The chemical problem at this site was how to cover nonpolar side chains while also satisfying the polar groups around them. The target, an ESX-1 secretion-associated protein from Actinomycetota, offered two helical stretches joined by a loop with an exposed backbone and a tryptophan. The binder was a helical minibinder of 77 residues.

Target sequence: MWATDAVSVPTDGTVPGLGGYPHGDPEAIRAVAAQLRRIAGTLAGVPRPRLDGWESAAAVRTRAQLGSAADQAGRSDDDLRTCATSLDHAADALHADQQTWLAAERRMLDSGKVT

Starting binder: SPSDEDKDSILAVAEVIIKALLETNPGFTEDDGKAILKKIEDMLKAAKDADEKEADKKLDEVTDLIIGLPISAAENL

Co-folded model of the target and the binder:
């Protein structure tokens, strides 16, 4: 067996056909996705003001402006959830690429050991 | 004239936006949020006691403050 064990396997080299180690942290990416989903949940809760007892031009403007803000928050909710899903897919892909690289490096090192 | 329900509905909008800012802006603190809510509440109470022209002015000012919150929080103010 090579002197390098699985815990100590270096990731600063290259693997023929794959190149260098795909760096990054899939779990950090998933944490961002989780945060985006929390923010999306908060934005889904932006209420529209009623202002039924305030019968002025200012109240009309306020209903329109805060209603528009609530509508924008609703669109942002959808966009953030879509982004969070894309980030989860990217984390899955990065993790898979890292595992593929490590498996290929191990095979290369084992082959050299035999040779 | 504004009712307590009208004031509460405006405060509810501000509260949710402030919650979102607390979740997204590390420089924006719970004390910042409390101070802004207090200011909005005081302005709305003043609007209830004011004549119609002054009440409308206060309402426009509160609305501008709420809409401007994301910019103010990004500036860490």
């Amino acid at each position: 067996m090579w002197a390098t064990d699985a815990v100590s396997v270096p990731t600063d080299g290259t693997v023929p056909g794959l190149g260098g180690y795909p760096h990054g942290d899939p779990e950090a990416i998933r944490a961002v996705a989780a945060q985006l989903r929390r923010i999306a949940g908060t934005l889904a809760g932006v209420p529209r003001p009623r202002l039924d007892g305030w019968e002025s031009a200012a109240a009309v403007r306020t209903r329109a402006q805060l209603g528009s803000a609530a509508d924008q928050a609703g669109r942002s909710d959808d966009d953030l959830r879509t982004c969070a899903t894309s980030l989860d897919h990217a984390a899955d892909a990065l993790h898979a690429d890292q595992q593929t690289w490590l498996a290929a490096e191990r095979r290369m090192l084992d082959s050299g050991k035999v040779t | 004239s504004p009712s307590d329900e009208d004031k509460d509905s405006i405060l509810a909008v501000a509260e949710v936006i402030i919650k979102a800012l607390l979740e997204t802006n590390p420089g924006f603190t719970e004390d910042d949020g409390k101070a802004i809510l207090k200011k909005i509440e005081d302005m709305l109470k003043a609007a209830k006691d004011a004549d119609e022209k002054e009440a409308d002015k206060k309402l426009d000012e509160v609305t501008d403050l709420i809409i401007g919150l994301p910019i103010s929080a990004a500036e860490n103010l």

At the start, the binder's first helix ran along target residues I39 to W54, and its third helix lay against the stretch from W54 to L66. Each candidate was made from the working design, the best so far, and compared with it. All structures and binding effects here were predicted by computer, and none was measured.

## Candidate 1

Computed against the starting design, E23D with L59F was strongly negative for binding. Binder E23 had hydrogen-bonded to target T42, and binder L59 had nestled among target W54, A58, A59 and T62. No reliable complex emerged. A shorter acid may have fallen short, or the ring may have crowded its neighbours; the pair could not be separated.

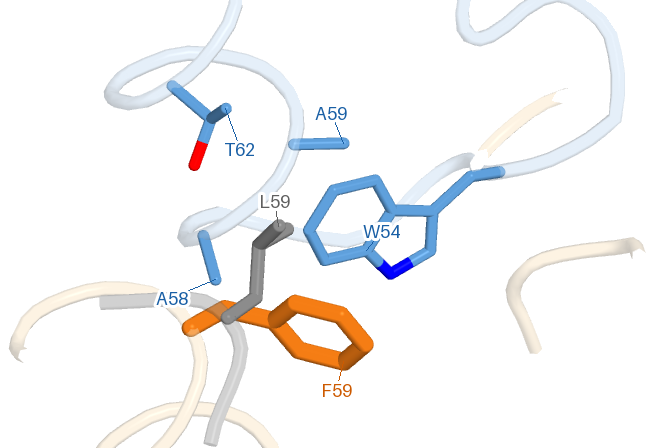
L59F beside target W54, A58, A59 and T62, with the old side chain gray, the new one orange and target residues blue. Throughout, dashed lines are the polar contacts of just the one model drawn; the text counts only contacts that most of the models share.

## Candidate 2

For A55V with I67Q, the predicted binding verdict was very unfavorable. In the third helix, binder A55 had only grazed target W54, and binder I67 target Q65 and L66. The variant's placement was uncertain, and such light contacts did little to explain the loss.

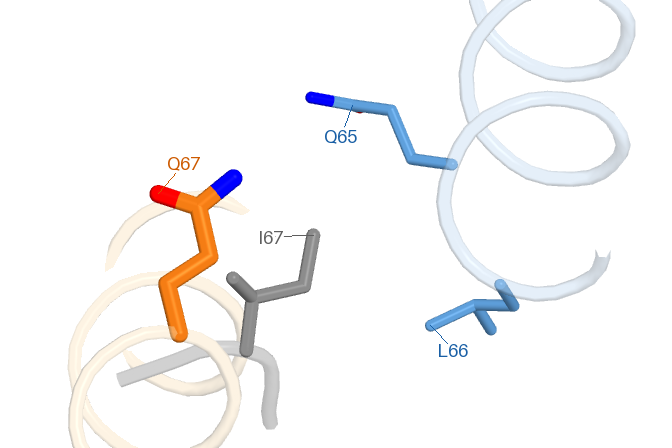
I67Q near target Q65 and L66, with the variant laid onto the earlier pose.

## Candidate 3

When E23Q and A73V were introduced, predicted binding improved. Binder Q23 kept the hydrogen bond to target T42, and added contact with I39 and a backbone hydrogen bond with Q35. Binder position 73 made no lasting contact either way. Elsewhere, binder I67 settled against target L66, and binder D6 lost its bond to the L51 backbone. A neutral amide plausibly suited nonpolar I39 better than a charge, though neither edit was tested alone. Both entered the working design.

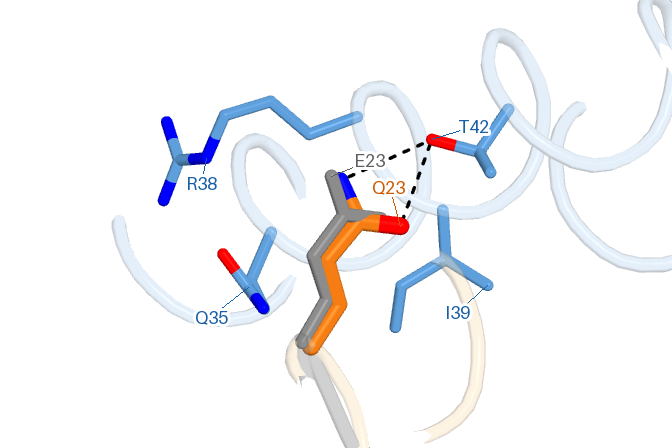
E23Q among target Q35, R38, I39 and T42.

## Candidate 4

P2Y and D6K on the binder sent predicted binding far down. Binder P2 had rested on target W54, while D6 in the first helix had hydrogen-bonded to the backbone of target D52, G53 and W54. The model found no convincing arrangement. Lysine cannot accept hydrogen bonds as aspartate does, a possible cause, but the bulky tyrosine could also have interfered.

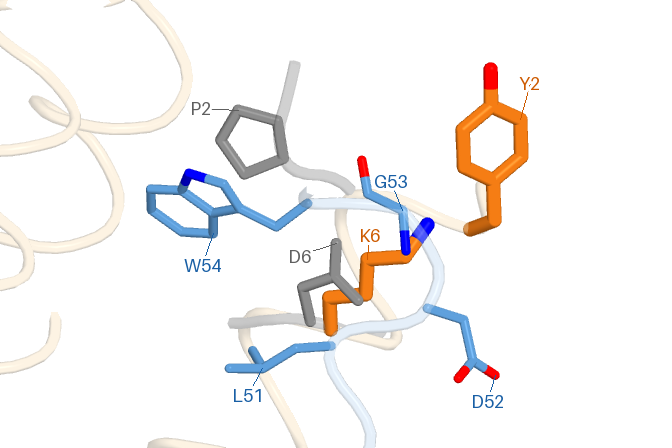
D6K and P2Y by target L51, D52, G53 and W54, with the variant laid onto the earlier pose.

## Candidate 5

Computed against the working design, A47I was strongly negative for binding. This second-helix residue touched target W54 both before and after. Binder D6 lost its hold on target G53 and W54, while binder I10 gained contact with target L66. The branched side chain probably took too much room beside the tryptophan, though the contacts alone did not establish that.

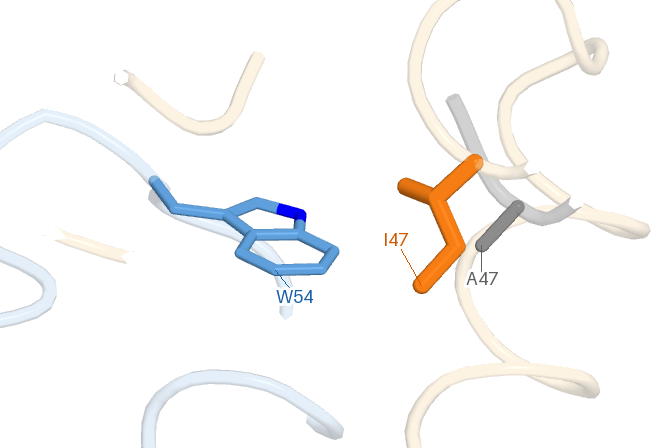
A47I next to target W54.

## Candidate 6

For P2M with A12S, the modelled verdict on binding was very unfavorable. Binder M2 still met target W54, and S12, like the alanine, only brushed target P47. Binder S1 and D6 gained hydrogen bonds to the target loop's backbone, but D6 lost its close fit against G53, and binder I67 left target Q65 and L66. Losing the rigid proline may have unsettled the binder's N-terminus.

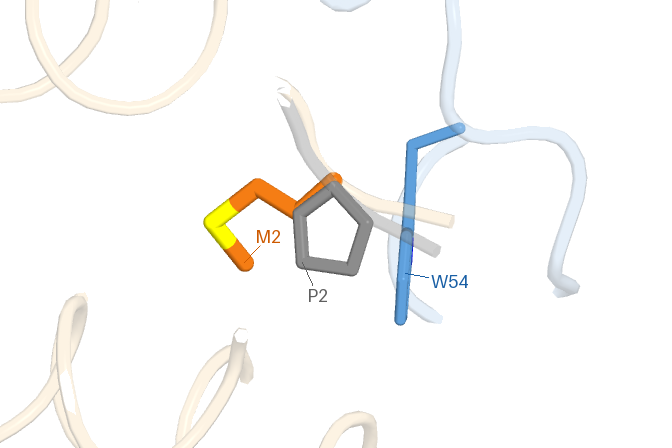
P2M next to target W54.

## Candidate 7

With A12S and P70N introduced, binding was predicted to improve. Binder S12 stayed at the fringe of target P47. In the third helix, binder P70 had had no steady partner, whereas N70 hydrogen-bonded to target Q72. That amide pairing, perhaps with a more regular helix, was the likelier source of the gain, although it was not isolated. Both edits were carried forward. The result also cast suspicion on P2M in the previous candidate.

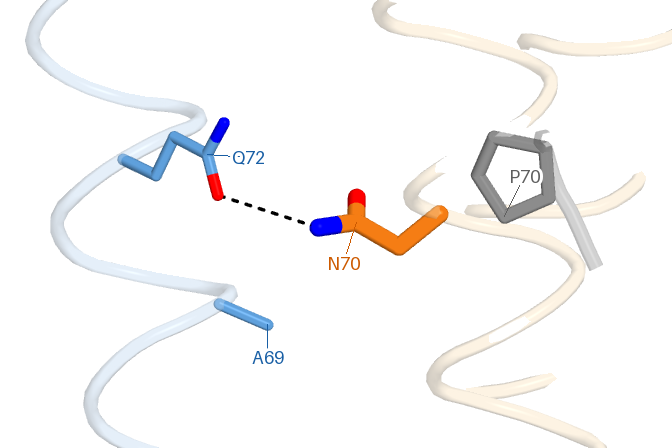
P70N near target A69 and Q72, with the old binder laid onto the new pose.

## Candidate 8

D56G and V73Q on the binder brought predicted binding sharply down. Binder D56 had hydrogen-bonded to target W54 and S56; glycine merely skimmed A58 and R61. Binder A47 also lost target W54, and binder L59 lost target A59. New contacts, including binder Q73 with target L43 and binder L77 with target L80, did not compensate. Removing a polar anchor and putting flexible glycine in a helix seemed the likelier fault.

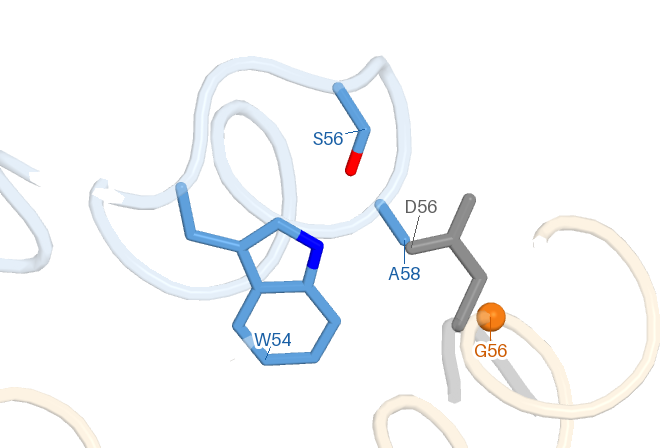
D56G beside target W54, S56 and A58.

## Candidate 9

In the computed comparison, I66W with A74T was heavily negative for binding. Binder I66 had made an aliphatic contact with target L66, and binder A74 had hardly reached target Q72. No dependable binding geometry remained. Tryptophan may have been too large for the space between the helices, although the threonine could not be cleared.

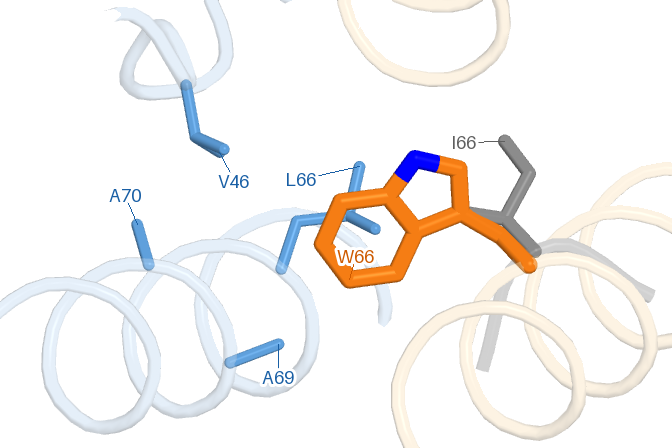
I66W among target V46, L66, A69 and A70.

## Candidate 10

Looking at A74Q, the predicted binding verdict was favorable. Where alanine had scarcely met target Q72, the glutamine lay against it and hydrogen-bonded to target S76. Binder L77 also gained contact with target L43. A longer polar side chain apparently bridged the gap at this end of the third helix. This edit, made alone, joined the working design.

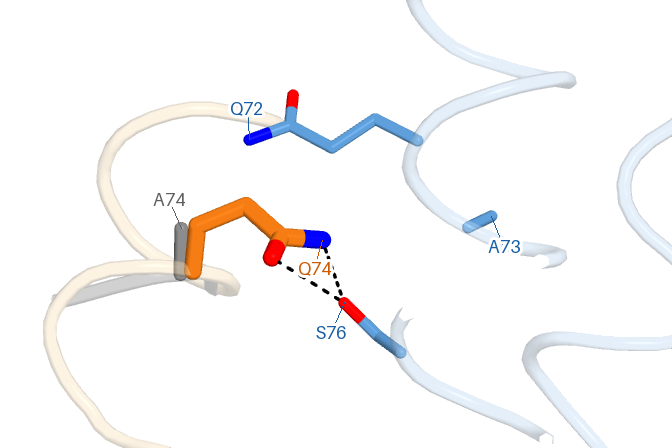
A74Q beside target Q72, A73 and S76.

## Candidate 11

When D6N and N70Y were introduced, predicted binding stayed about the same. Binder N6 kept target L51 and the bond to the D52 backbone, but lost G53 and W54. Binder Y70 traded the hydrogen bond with target Q72 for one to the A73 backbone and lay across A69 and Q72, while binder Q74 lost contact with Q72. Both edits may have been tolerable, or a gain may have offset a loss. Neither was kept.

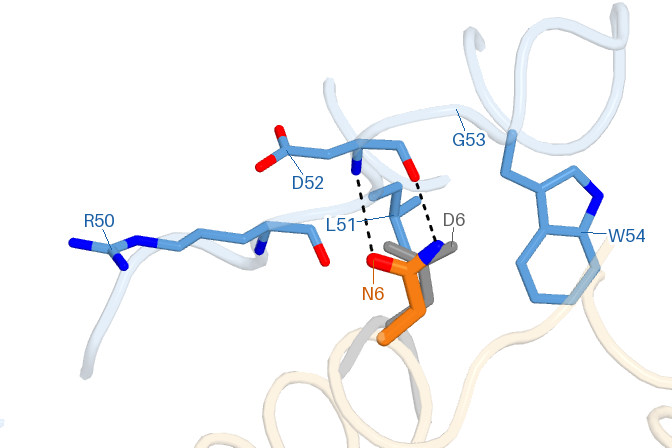
D6N along the target loop from R50 to W54.

## Candidate 12

D6F and V73W on the binder left predicted binding far lower. Binder D6 had bonded to the target loop's backbone, and binder V73 had just reached target L43. The variant could not be placed with confidence. Phenylalanine offers none of the hydrogen bonding that asparagine had partly preserved, but either large ring might have obstructed the fit.

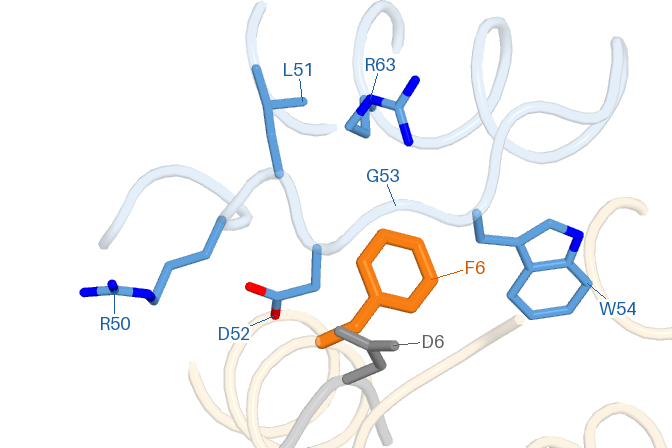
D6F near the target loop from R50 to W54 and target R63.

## Candidate 13

Computed against the working design, Q23S was strongly negative for binding. Glutamine had covered target I39 and T42 and hydrogen-bonded to T42; serine came only faintly into contact with them. Binder V16 and K19 also lost target T42. Polarity alone was evidently insufficient, and the position seemed to need length too.

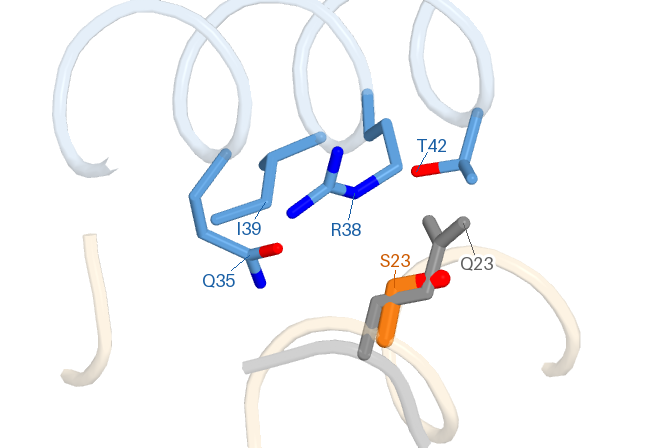
Q23S among target Q35, R38, I39 and T42.

## Candidate 14

For I67L, the modelled binding verdict was neutral. Leucine lay against target Q65 and L66 just as isoleucine had, suggesting that this third-helix position accepted either branching pattern. The working design kept I67.

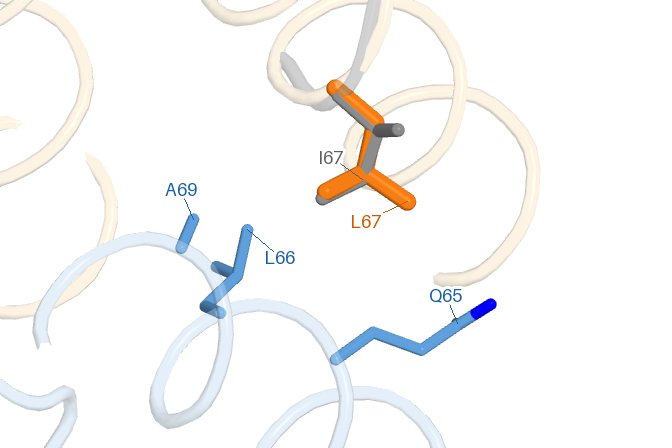
I67L beside target Q65, L66 and A69.

## Candidate 15

Once T24F and L59D were introduced, predicted binding weakened greatly. Binder T24 had touched target I39, and binder L59 had filled the largely nonpolar space by target W54, A58, A59 and T62. The modelling gave no trustworthy complex. Burying a carboxylate there would be costly, though the added ring at position 24 may have contributed.

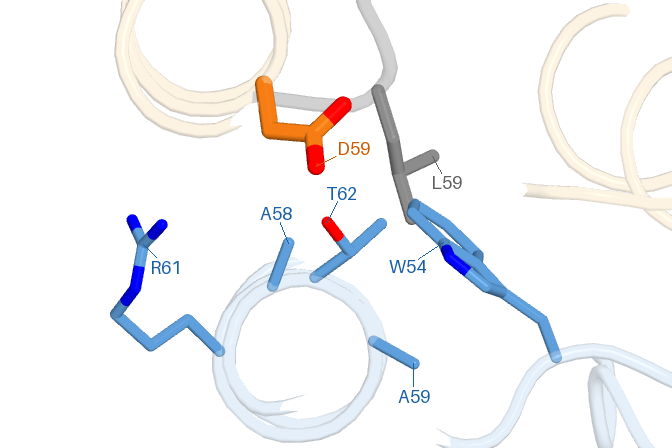
L59D among target W54, A58, A59, R61 and T62.

## Candidate 16

S1T and L77K, at the binder's two ends, took predicted binding down. Position 1 stayed in marginal contact with target G53. Binder L77 had leaned on target L43, whereas lysine lay along target S76 and L80. Exchanging a leucine pairing for a charged side chain was a plausible cause, but was not tested alone.

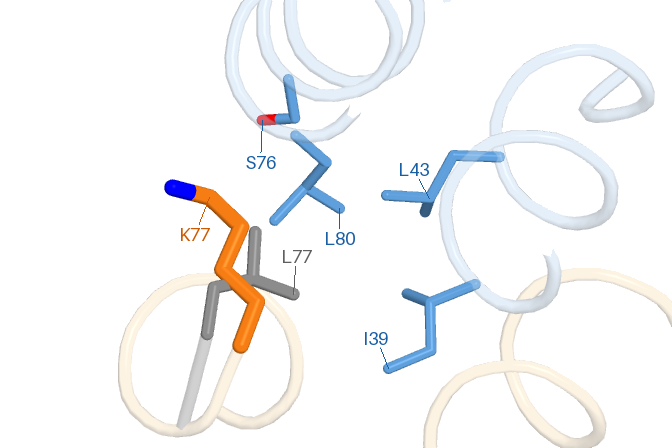
L77K near target I39, L43, S76 and L80.

## Candidate 17

Q23H was computed to be negative for binding relative to the working design. Histidine retained contact with target I39 but lost T42, including the hydrogen bond. The smaller penalty than with serine suggested that bulk helped, while the stiff ring could not position its polar atoms as glutamine did.

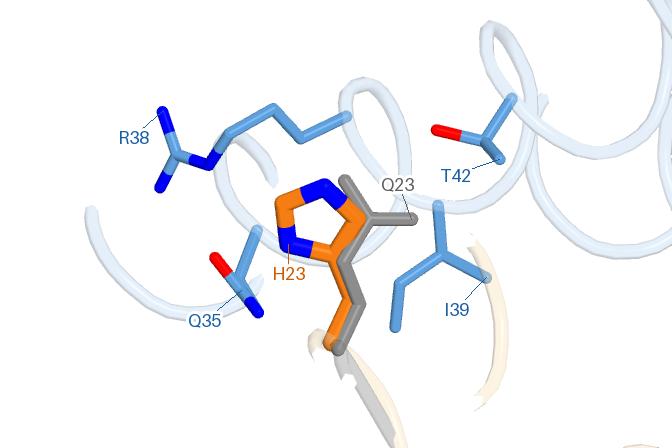
Q23H among target Q35, R38, I39 and T42.

## Candidate 18

Looking at A20L, the predicted binding verdict was neutral. In the first helix, leucine pressed against target T42 and L43, which alanine had only skirted. However, binder I17 lost target V46, and binder L77 lost L43. The extra bulk seemed to redistribute contact without a net gain, and A20 stayed.

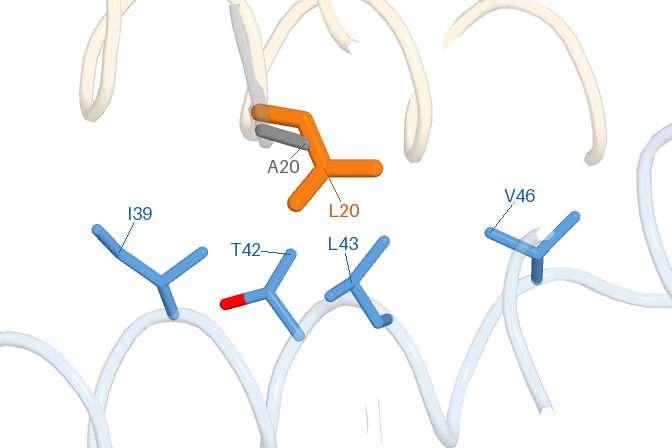
A20L among target I39, T42, L43 and V46.

## Candidate 19

With I10L introduced, binding was predicted to stay about the same, and I10 was retained. Either side chain met target L51. Binder D6 lost its contacts with target G53 and W54, as it had with A47I, so that loss by itself probably did not explain the earlier penalty.

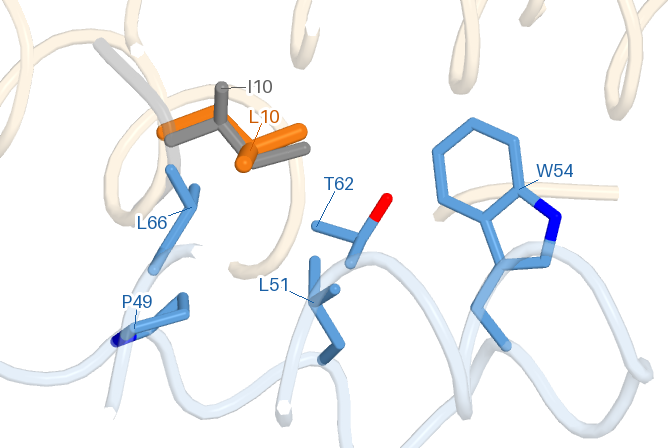
I10L among target P49, L51, W54, T62 and L66.

## What the predictions favored

The best design was candidate 10, carrying A12S, E23Q, P70N, A73V and A74Q. Its predicted binding was far better than that of the start, and its interface was modelled with confidence.

Final binder: SPSDEDKDSILSVAEVIIKALLQTNPGFTEDDGKAILKKIEDMLKAAKDADEKEADKKLDEVTDLIIGLNISVQENL

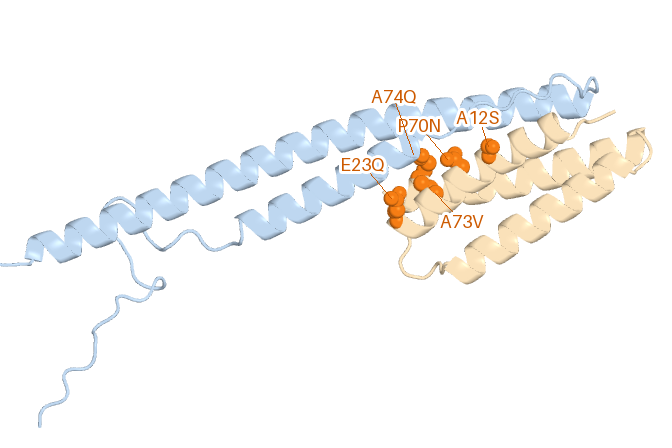
The final complex, with the target pale blue, the binder pale orange and side chains that differ from the start as orange spheres.

The predictions favored compact nonpolar side chains around target W54, supplied by binder P2, A47 and L59. Aliphatic residues carried much of the rest: binder I10, V13, V16 and I17 along target V46 to L51, I66 and I67 against target L66, and L77 against target L43. Leucine served about equally at binder positions 10 and 67.

The favored polar groups were those that could reach a partner. Binder D6 and S9 bonded to the target loop's backbone, D56 to target W54 and S56, and T63 to target T62, while D60 formed a salt bridge with target R61. At the other end of the site, the models preferred long neutral amides: binder Q23 for target I39 and T42, and Q74 for Q72 and S76. Binder N70 also reached target Q72, though its replacement by tyrosine alongside D6N changed little.

The clearest changes to avoid, each tested alone, were isoleucine at binder position 47 and serine or histidine at 23. Evidence from paired edits was less certain, but the predictions also argued against replacing P2, lysine or phenylalanine at 6, glycine at 56, a ring or an acid at 59, tryptophan at 66 and lysine at 77.